Student: The target is a molybdopterin synthase sulfur carrier subunit from Alphaproteobacteria: MADILYFGRLSDVTGKDSEKLDIPAAITDTAALRRWLDEEKSADGAFLDKSVRLAINNEIVVDPHPVSRSDEIAFMPPVGGG

The starting binder is an antibody Fv: VH: EVKLHQSGAELVNPGASVKISCKAPGYLSVSPITEWVKQRPGHGLEWIGEINSKNGKINYNEKFKDKATFTADTSSNTAYMQLSSLTSDDSAVYYCAKDYFVYWGQGTTVTVSS VL: DIELTQSPSSMYASLGERVTITCKASQDINSILNWFQQKPGKSPKTLIYHADDLNDGVPSRFSGSGSGQDYSLIISSLEFEDMGIYYCLQLRSKPRTFGGGTKLELK

Predicted complex (target, then binder):
């Protein structure tokens, strides 16, 4: 199971600061992950926002970047106006 | 080559109904939303609406709410759009799409005879 | 509804030329915009999603840029196979809406 961390407004969108999720095997990169998670959370594009940065196991990454079902994945919107 | 497979072309009489299918490959089952689009020359592309096959939630474009009806069969990874009370204005190519329009079907041509 | 205005509606360009197609939204769409190509008699093919993310199998000569209300599709060096109609699509709000298209023809 992956550990997903939701920062800033994304914690409001999901109602959680973090969770453990089983990422489907077909979701192999961060771009596909954003789309899948946006659908799963009915987030109306909140996960697709380009200002939201991703970190995989504490390393900032750029889409597309490989993901695995055991990763720690942080979604980090900009702080204080961008 | 990732493609959604749609049912074949339809030639129908005015006032009839048609049902278009859109079958997704198994790896796209993770994307539960199927989008439907109408394309006519001179009218561009129009979003008809969407269905979420996981929770059954449907969103229609208000323009099409009395024209289109969406259903889905999760066991076959297939979504359906029924168009009712057909008129010549319904003659078009209809597309399905999935995964935020990353994947498109090949299109289904509907021709309503005069 | 969010209106997308594409420019130009049609254009001619030479092989090897840099081509820029623009899409202006009537309100901020937070880069939730796709570009797709449609060749005569063919289904749409998504080139770019999220304003600037290149779809799998799309040549690197295609790129996208922009934010807020203003977006561009760029072909760095036009090839013969790039002729067709290009559309933008916003996914920020429902109903989903499309640009009017840009027809790209070889000079």
């Amino acid at each position: 199971m992956a550990d997903i961390l939701y920062f800033g407004r994304l914690s409001d969108v999901t109602g959680k600061d973090s969770e453990k999720l089983d990422i489907p095997a077909a979701i192999t990169d961060t771009a596909a992950l954003r789309r899948w998670l946006d659908e799963e959370k009915s987030a109306d594009g909140a996960f697709l926002d380009k200002s939201v940065r991703l970190a995989i196991n504490n390393e900032i990454v750029v889409d597309p970047h490989p993901v695995s079902r055991s990763d720690e994945i942080a979604f980090m919107p900009p702080v204080g106006g961008g | 080559e990732v493609k959604l497979h749609q049912s074949g072309a339809e030639l129908v009489n005015p006032g009839a109904s048609v049902k278009i299918s859109c079958k997704a490959p198994g790896y796209l089952s993770v994307s539960p939303i199927t989008e439907w689009v109408k394309q006519r020359p001179g009218h561009g592309l129009e979003w008809i609406g969407e269905i979420n096959s996981k929770n059954g939630k449907i969103n229609y474009n208000e323009k099409f709410k009395d024209k289109a009806t969406f259903t889905a069969d999760t066991s076959s990874n297939t979504a359906y759009m029924q168009l009712s009370s057909l008129t010549s204005d319904d003659s078009a190519v209809y597309y399905c799409a999935k995964d935020y329009f990353v994947y498109w079907g090949q299109g289904t041509t509907v021709t309503v005879s005069s | 509804d969010i209106e997308l205005t594409q420019s130009p509606s049609s254009m001619y360009a030479s092989l090897g030329e840099r081509v820029t197609i623009t899409c202006k939204a009537s309100q901020d769409i937070n880069s939730i915009l796709n570009w797709f190509q449609q060749k005569p008699g063919k289904s749409p093919k998504t080139l770019i999603y999220h304003a600037d993310d290149l779809n799998d199998g799309v040549p690197s000569r295609f790129s996208g840029s922009g934010s807020g209300q203003d977006y561009s599709l760029i072909i760095s060096s036009l090839e013969f196979e790039d002729m067709g109609i290009y559309y933008c699509l916003q996914l920020r709000s429902k109903p989903r809406t499309f640009g009017g298209g840009t027809k790209l023809e070889l000079k």

Where do they meet?

Tutor: Along a target helix bearing R35, D38, E39 and E40, and at nearby P24, L48 and K50. Every structure and binding outcome here comes from prediction, not measurement. H: and L: mark the binder's heavy and light chains, each numbered sequentially, and target residues have no prefix. Each variant is compared with the incumbent, the best design so far.

Student: What does P to I at position H:32 do? That CDR-H1 proline only grazes E39.

Tutor: It is predicted to boost binding and becomes the incumbent. Isoleucine packs against E39 and E40, and its backbone hydrogen-bonds to E39. Proline has no backbone NH to donate, which may explain part of the gain.

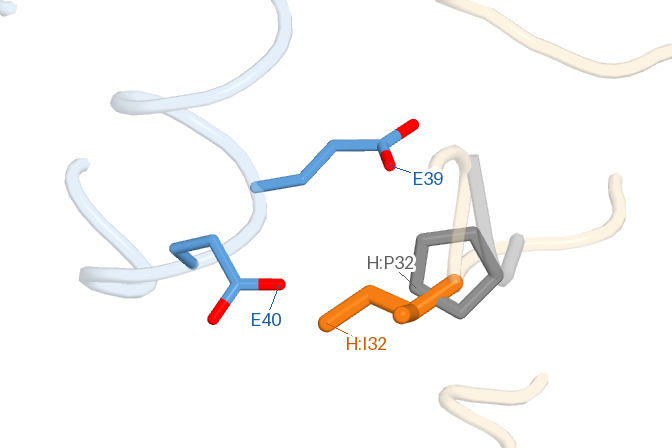
P to I at H:32 beside E39 and E40, with the old side chain gray, the new one orange and target residues blue. These views use one predicted model apiece and draw its polar contacts as dashes; the discussion ignores those that don't recur across predictions.

Student: Next door, H:S31 hydrogen-bonds to E39. What about S to F at position H:31?

Tutor: This variant is predicted to bind more tightly, so it takes over. The ring rests on I27 and W36, and the H:V30 backbone gains a hydrogen bond to W36. Covering that hydrophobic patch seems worth more than the serine's bond.

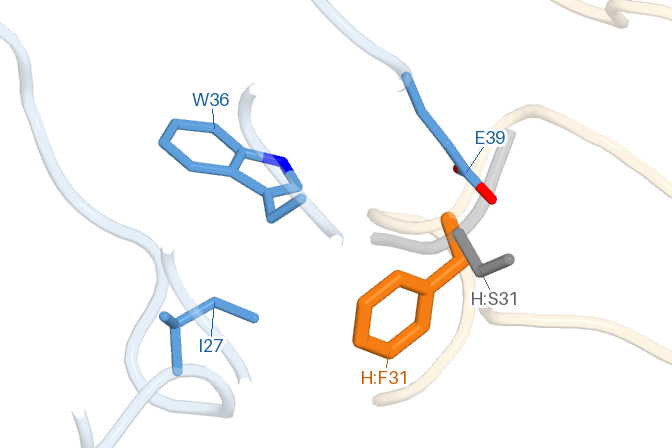
S to F at H:31, with I27, W36 and E39.

Student: Suppose we combine V to E at position H:30, D to K at position L:52 and R to P at position L:92. The valine touches P24 and W36, the aspartate pairs with K50, and the arginine brushes D44.

Tutor: The set is predicted to be very harmful, and the incumbent stays. No reliable pose emerges, so new contacts are unknown. A charge on the hydrophobic patch or a lysine facing K50 could be responsible, but neither is isolated.

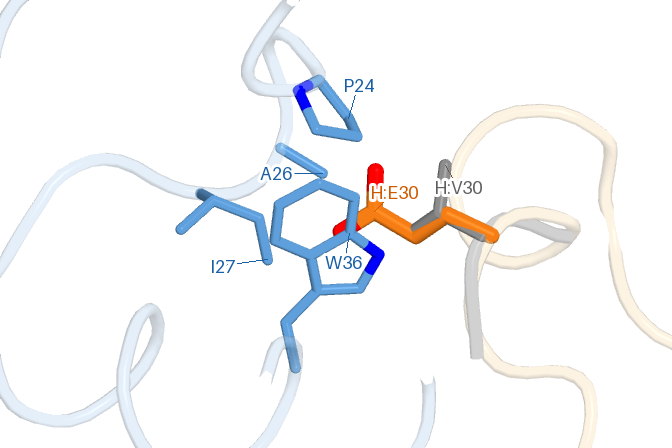
V to E at H:30, overlaid on the earlier pose, with P24, A26, I27 and W36.

Student: And I to E at position H:32, where isoleucine lies against E39 and E40?

Tutor: Weaker binding is predicted. The backbone bond to E39 survives, but the packing goes and the new carboxylate sits near E40, where like charges probably repel.

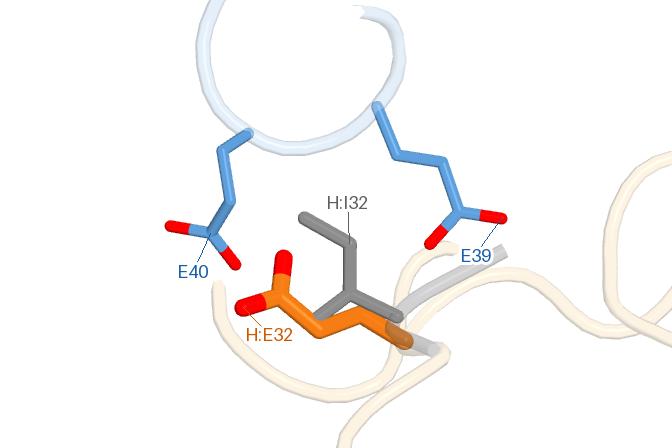
I to E at H:32, with E39 and E40.

Student: Take I to N at position H:33, Y to H at position H:100 and Y to L at position L:49. H:I33 touches E39. H:Y100, in CDR-H3, contacts R35, D38, E39 and L48, hydrogen-bonding to D38. Framework residue L:Y49 lies on A31 and R35.

Tutor: Together they are predicted to be harmless but no gain, so the incumbent remains. Asparagine still touches E39, histidine keeps R35 and E39, and leucine hardly reaches R35. The contacts do not explain why a thinner interface does about as well.

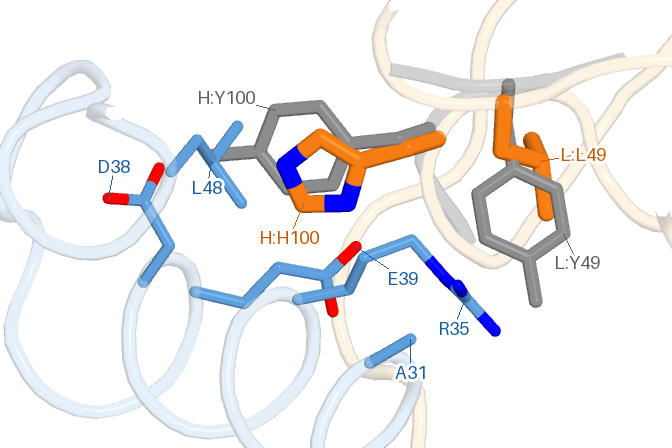
Y to H at H:100 and Y to L at L:49, with A31, R35, D38, E39 and L48.

Student: In CDR-L2, L:H50 packs against L48 and K50, with a backbone bond to K50. How does H to Y at position L:50 fare?

Tutor: It is predicted to bind worse. Tyrosine adds hydrogen bonds to the backbone of L48, D49 and K50, yet H:V30 loses its bond to W36. Perhaps the larger ring shifts the binder; the local contacts alone would suggest a gain.

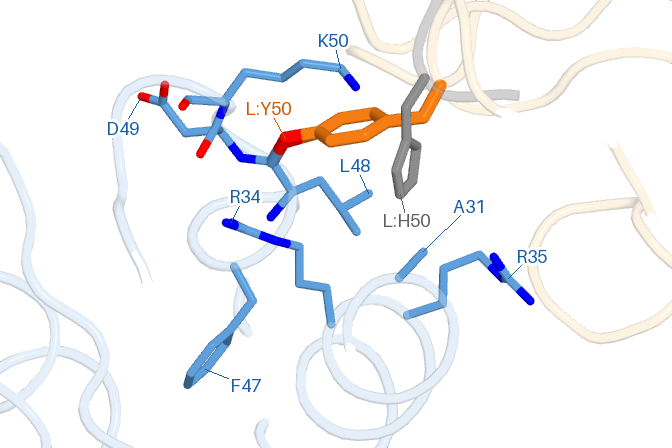
H to Y at L:50, with target residues including L48, D49 and K50.

Student: What about R to Q at position L:92, where the CDR-L3 arginine just skims D44?

Tutor: That is predicted to diminish binding. Glutamine skims D44 too, so contacts say little. Losing a positive charge near an acidic residue may matter.

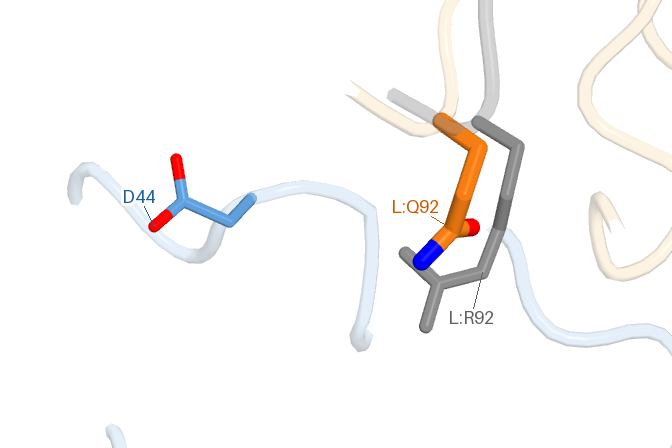
R to Q at L:92 beside D44.

Student: Consider F to L at position H:31, I to V at position H:32 and Y to K at position H:100. The phenylalanine covers I27 and W36, the isoleucine E39 and E40, and the tyrosine R35, D38, E39 and L48.

Tutor: This variant is predicted to bind far more weakly. Lysine forms a salt bridge with D38, but leucine leaves the hydrophobic patch and valine keeps only the backbone bond to E39. Lost packing plausibly outweighs the new charge pair, though the blame cannot be divided.

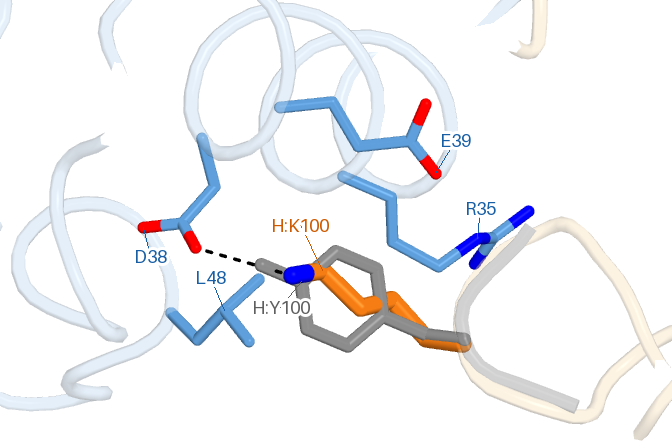
Y to K at H:100, with R35, D38, E39 and L48.

Student: H:V30 touches P24 and W36, bonding to W36 through its backbone. What happens with V to Y at position H:30?

Tutor: The substitution is predicted to be harmful. Tyrosine keeps P24 but loses W36 entirely, perhaps because the ring fits this spot poorly.

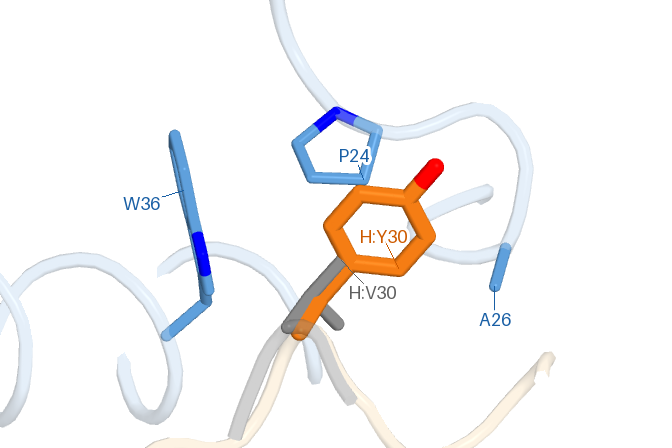
V to Y at H:30, with P24, A26 and W36.

Student: Does L to S at position H:28 matter? That leucine has no stable contact with the target.

Tutor: It is predicted to bind worse. Serine makes no stable contact either, although H:F31 now touches E39. The leucine may support the shape of CDR-H1, but contacts do not settle it.

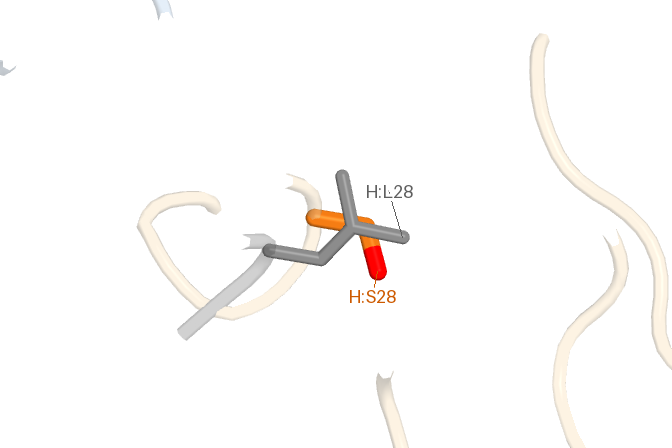
L to S at H:28, with no target residue near enough to draw.

Student: How about K to N at position H:54, S to Y at position L:31 and H to E at position L:50? The CDR-H2 lysine pairs with E40, the serine touches K50, and the histidine L48 and K50.

Tutor: The combination is predicted to diminish binding. Asparagine scarcely reaches E40, tyrosine rests on K50, and glutamate keeps L48 and the backbone bond without forming a salt bridge to K50. H:F31 also loses W36. The missing E40 pair is one possible cause among several.

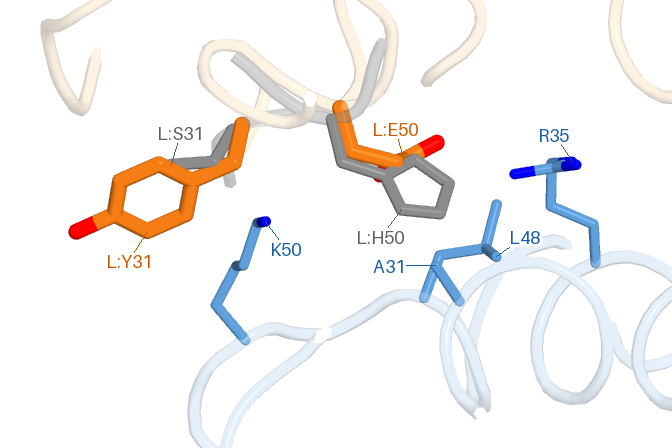
H to E at L:50 and S to Y at L:31, with A31, R35, L48 and K50.

Student: L:D53, in CDR-L2, forms a salt bridge with K50. What does D to Y at position L:53 do?

Tutor: It is predicted to be helpful, giving a new incumbent. Tyrosine packs against A31, D63 and P64. A broad, neutral ring likely suits a spot bordered by both K50 and acidic D63.

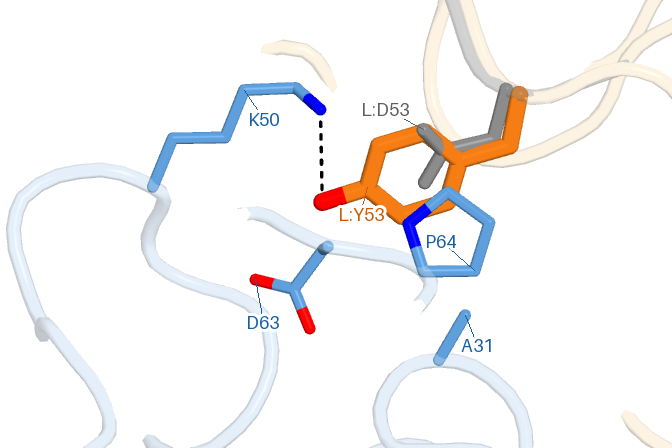
D to Y at L:53, with A31, K50, D63 and P64.

Student: And V to A at position H:102, where the CDR-H3 valine leans on R35?

Tutor: That variant is predicted to bind more weakly. Alanine loses R35, presumably being too short, and L:I32 loses L48. New CDR-H1 contacts with R35 and E39 apparently do not compensate.

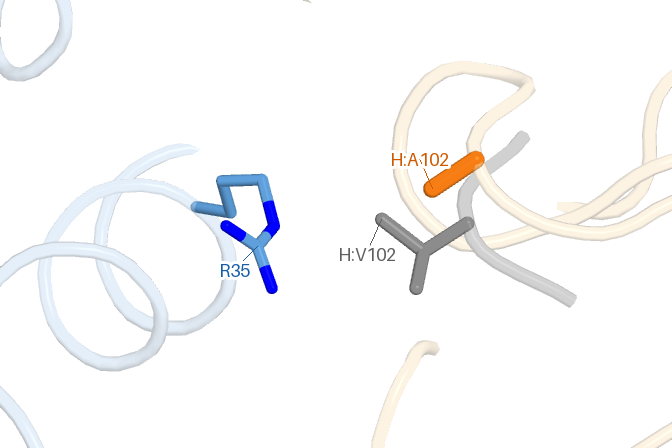
V to A at H:102 beside R35.

Student: Now take V to I at position H:30, D to S at position H:99 and I to R at position L:32. The valine currently touches P24, the aspartate pairs with R35 but lies near E39, and the CDR-L1 isoleucine touches L48.

Tutor: This set is predicted to bind better, and the incumbent adopts all of it. H:I30 spans P24, I27 and W36. H:S99 hydrogen-bonds to R35 without placing a negative charge by E39. L:R32 forms a salt bridge with D49, bonds to the D44 backbone and packs on G45. Each looks chemically sensible, but none can be credited alone.

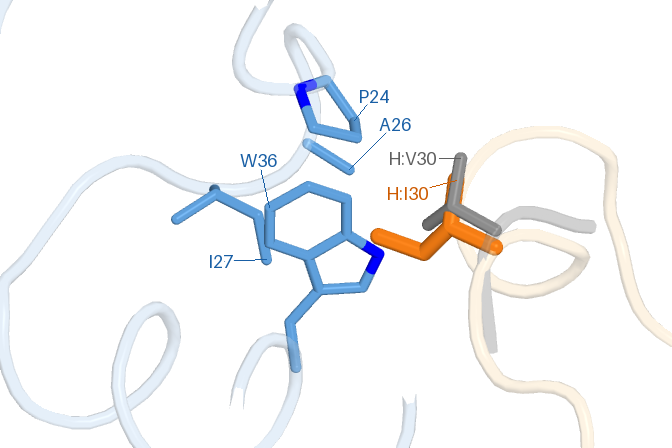
V to I at H:30, with P24, A26, I27 and W36.

Student: L:Y53 now contacts A31, R34, L48, K50 and D63, and bonds to the L48 backbone. What about Y to E at position L:53?

Tutor: The substitution is predicted to be harmful. Glutamate pairs with K50 but sits near D63, and L:R32 loses its D44 and D49 bonds. As with aspartate here, a salt bridge seems a poor trade for the ring's packing.

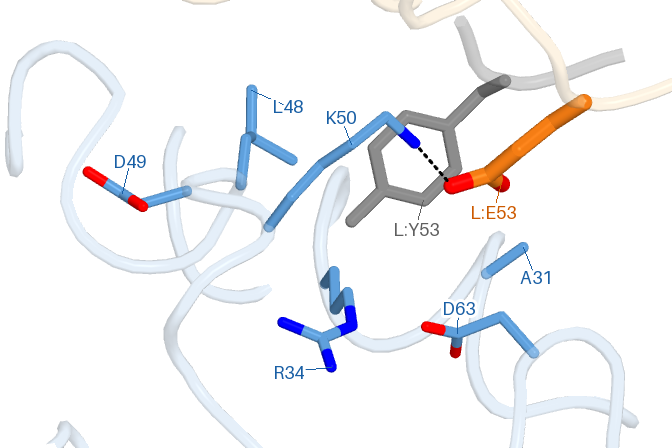
Y to E at L:53, with A31, R34, L48, D49, K50 and D63.

Student: What of I to R at position H:30, where isoleucine covers P24, I27 and W36?

Tutor: Much weaker binding is predicted. Arginine retains only P24. Taken with the tyrosine result, this suggests the patch prefers a compact, branched hydrophobic residue here.

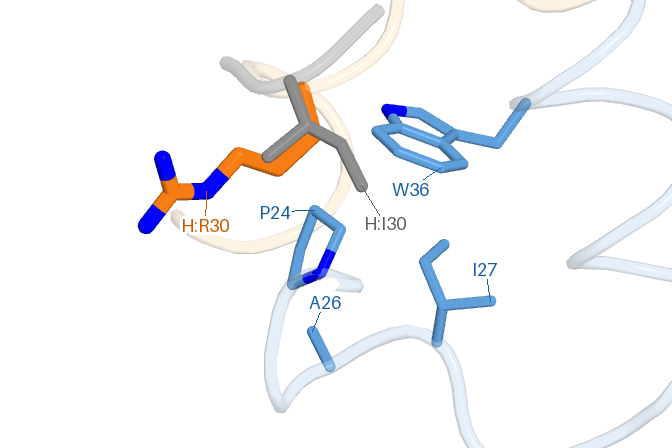
I to R at H:30, with P24, A26, I27 and W36.

Student: L:D52 meets K50 through packing, a backbone bond and a salt bridge. How does D to L at position L:52 fare?

Tutor: It is predicted to be harmless, with binding about the same, so the incumbent stays. Leucine simply packs against K50. The salt bridge may contribute little, as is common for pairs exposed to water.

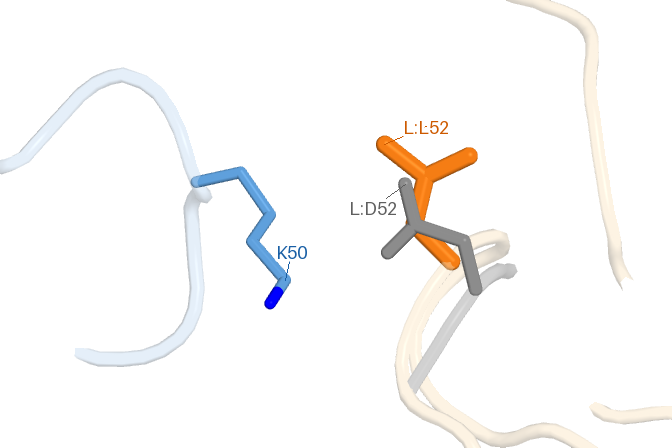
D to L at L:52 beside K50.

Student: Suppose we make F to S at position H:31, I to P at position H:32 and Y to E at position L:53. The phenylalanine lies on W36, the isoleucine packs and bonds with E39, and the tyrosine spans A31, R34, L48, K50 and D63.

Tutor: This variant is predicted to bind far worse. Serine bonds to E39 instead of covering W36, proline loses the backbone bond, and glutamate again sits between K50 and D63. The drop exceeds that of the glutamate alone, suggesting that restoring the original CDR-H1 residues adds to the cost.

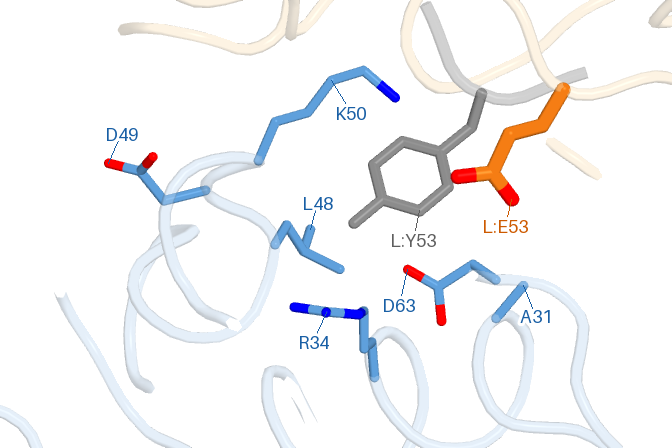
Y to E at L:53 in this combined variant, with A31, R34, L48, D49, K50 and D63.

Student: Which design comes out best overall?

Tutor: The incumbent carrying H:I30, H:F31, H:I32, H:S99, L:R32 and L:Y53. It has a confidently modelled interface and is predicted to bind far more tightly than the start: VH: EVKLHQSGAELVNPGASVKISCKAPGYLSIFIITEWVKQRPGHGLEWIGEINSKNGKINYNEKFKDKATFTADTSSNTAYMQLSSLTSDDSAVYYCAKSYFVYWGQGTTVTVSS VL: DIELTQSPSSMYASLGERVTITCKASQDINSRLNWFQQKPGKSPKTLIYHADYLNDGVPSRFSGSGSGQDYSLIISSLEFEDMGIYYCLQLRSKPRTFGGGTKLELK

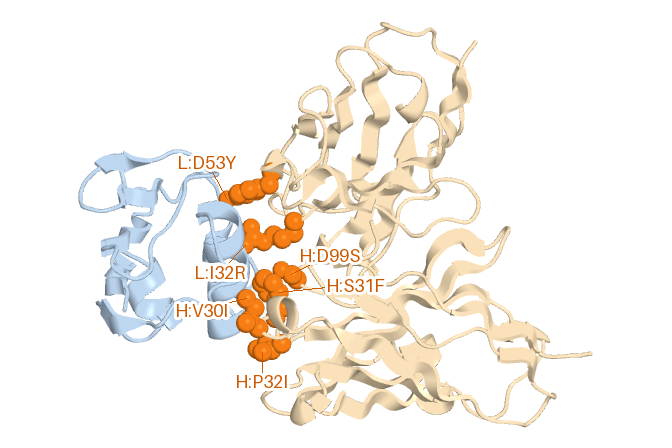
The final complex, with the target pale blue, the binder pale orange and side chains that differ from the start as orange spheres.

Student: So what does this target want from a binder?

Tutor: The predictions favor hydrophobic packing from CDR-H1: a compact branched residue at H:30 against P24, I27 and W36, phenylalanine at H:31 on W36, and isoleucine at H:32, whose backbone bonds to E39. They also favor tyrosine at L:53, valine over alanine at H:102 against R35, and keeping H:L28, L:H50 and L:R92.

Serine at H:99 by R35, lysine at H:54 by E40 and arginine at L:32 by D49 fit the model, though support comes only from combined substitutions. H:Y100 makes broad contact, but histidine is tolerated there in one combination, and L:52 accepts leucine.

The predictions argue against tyrosine or arginine at H:30, proline at H:32, and acidic side chains at H:32 or L:53, where the target's own acidic residues lie close by.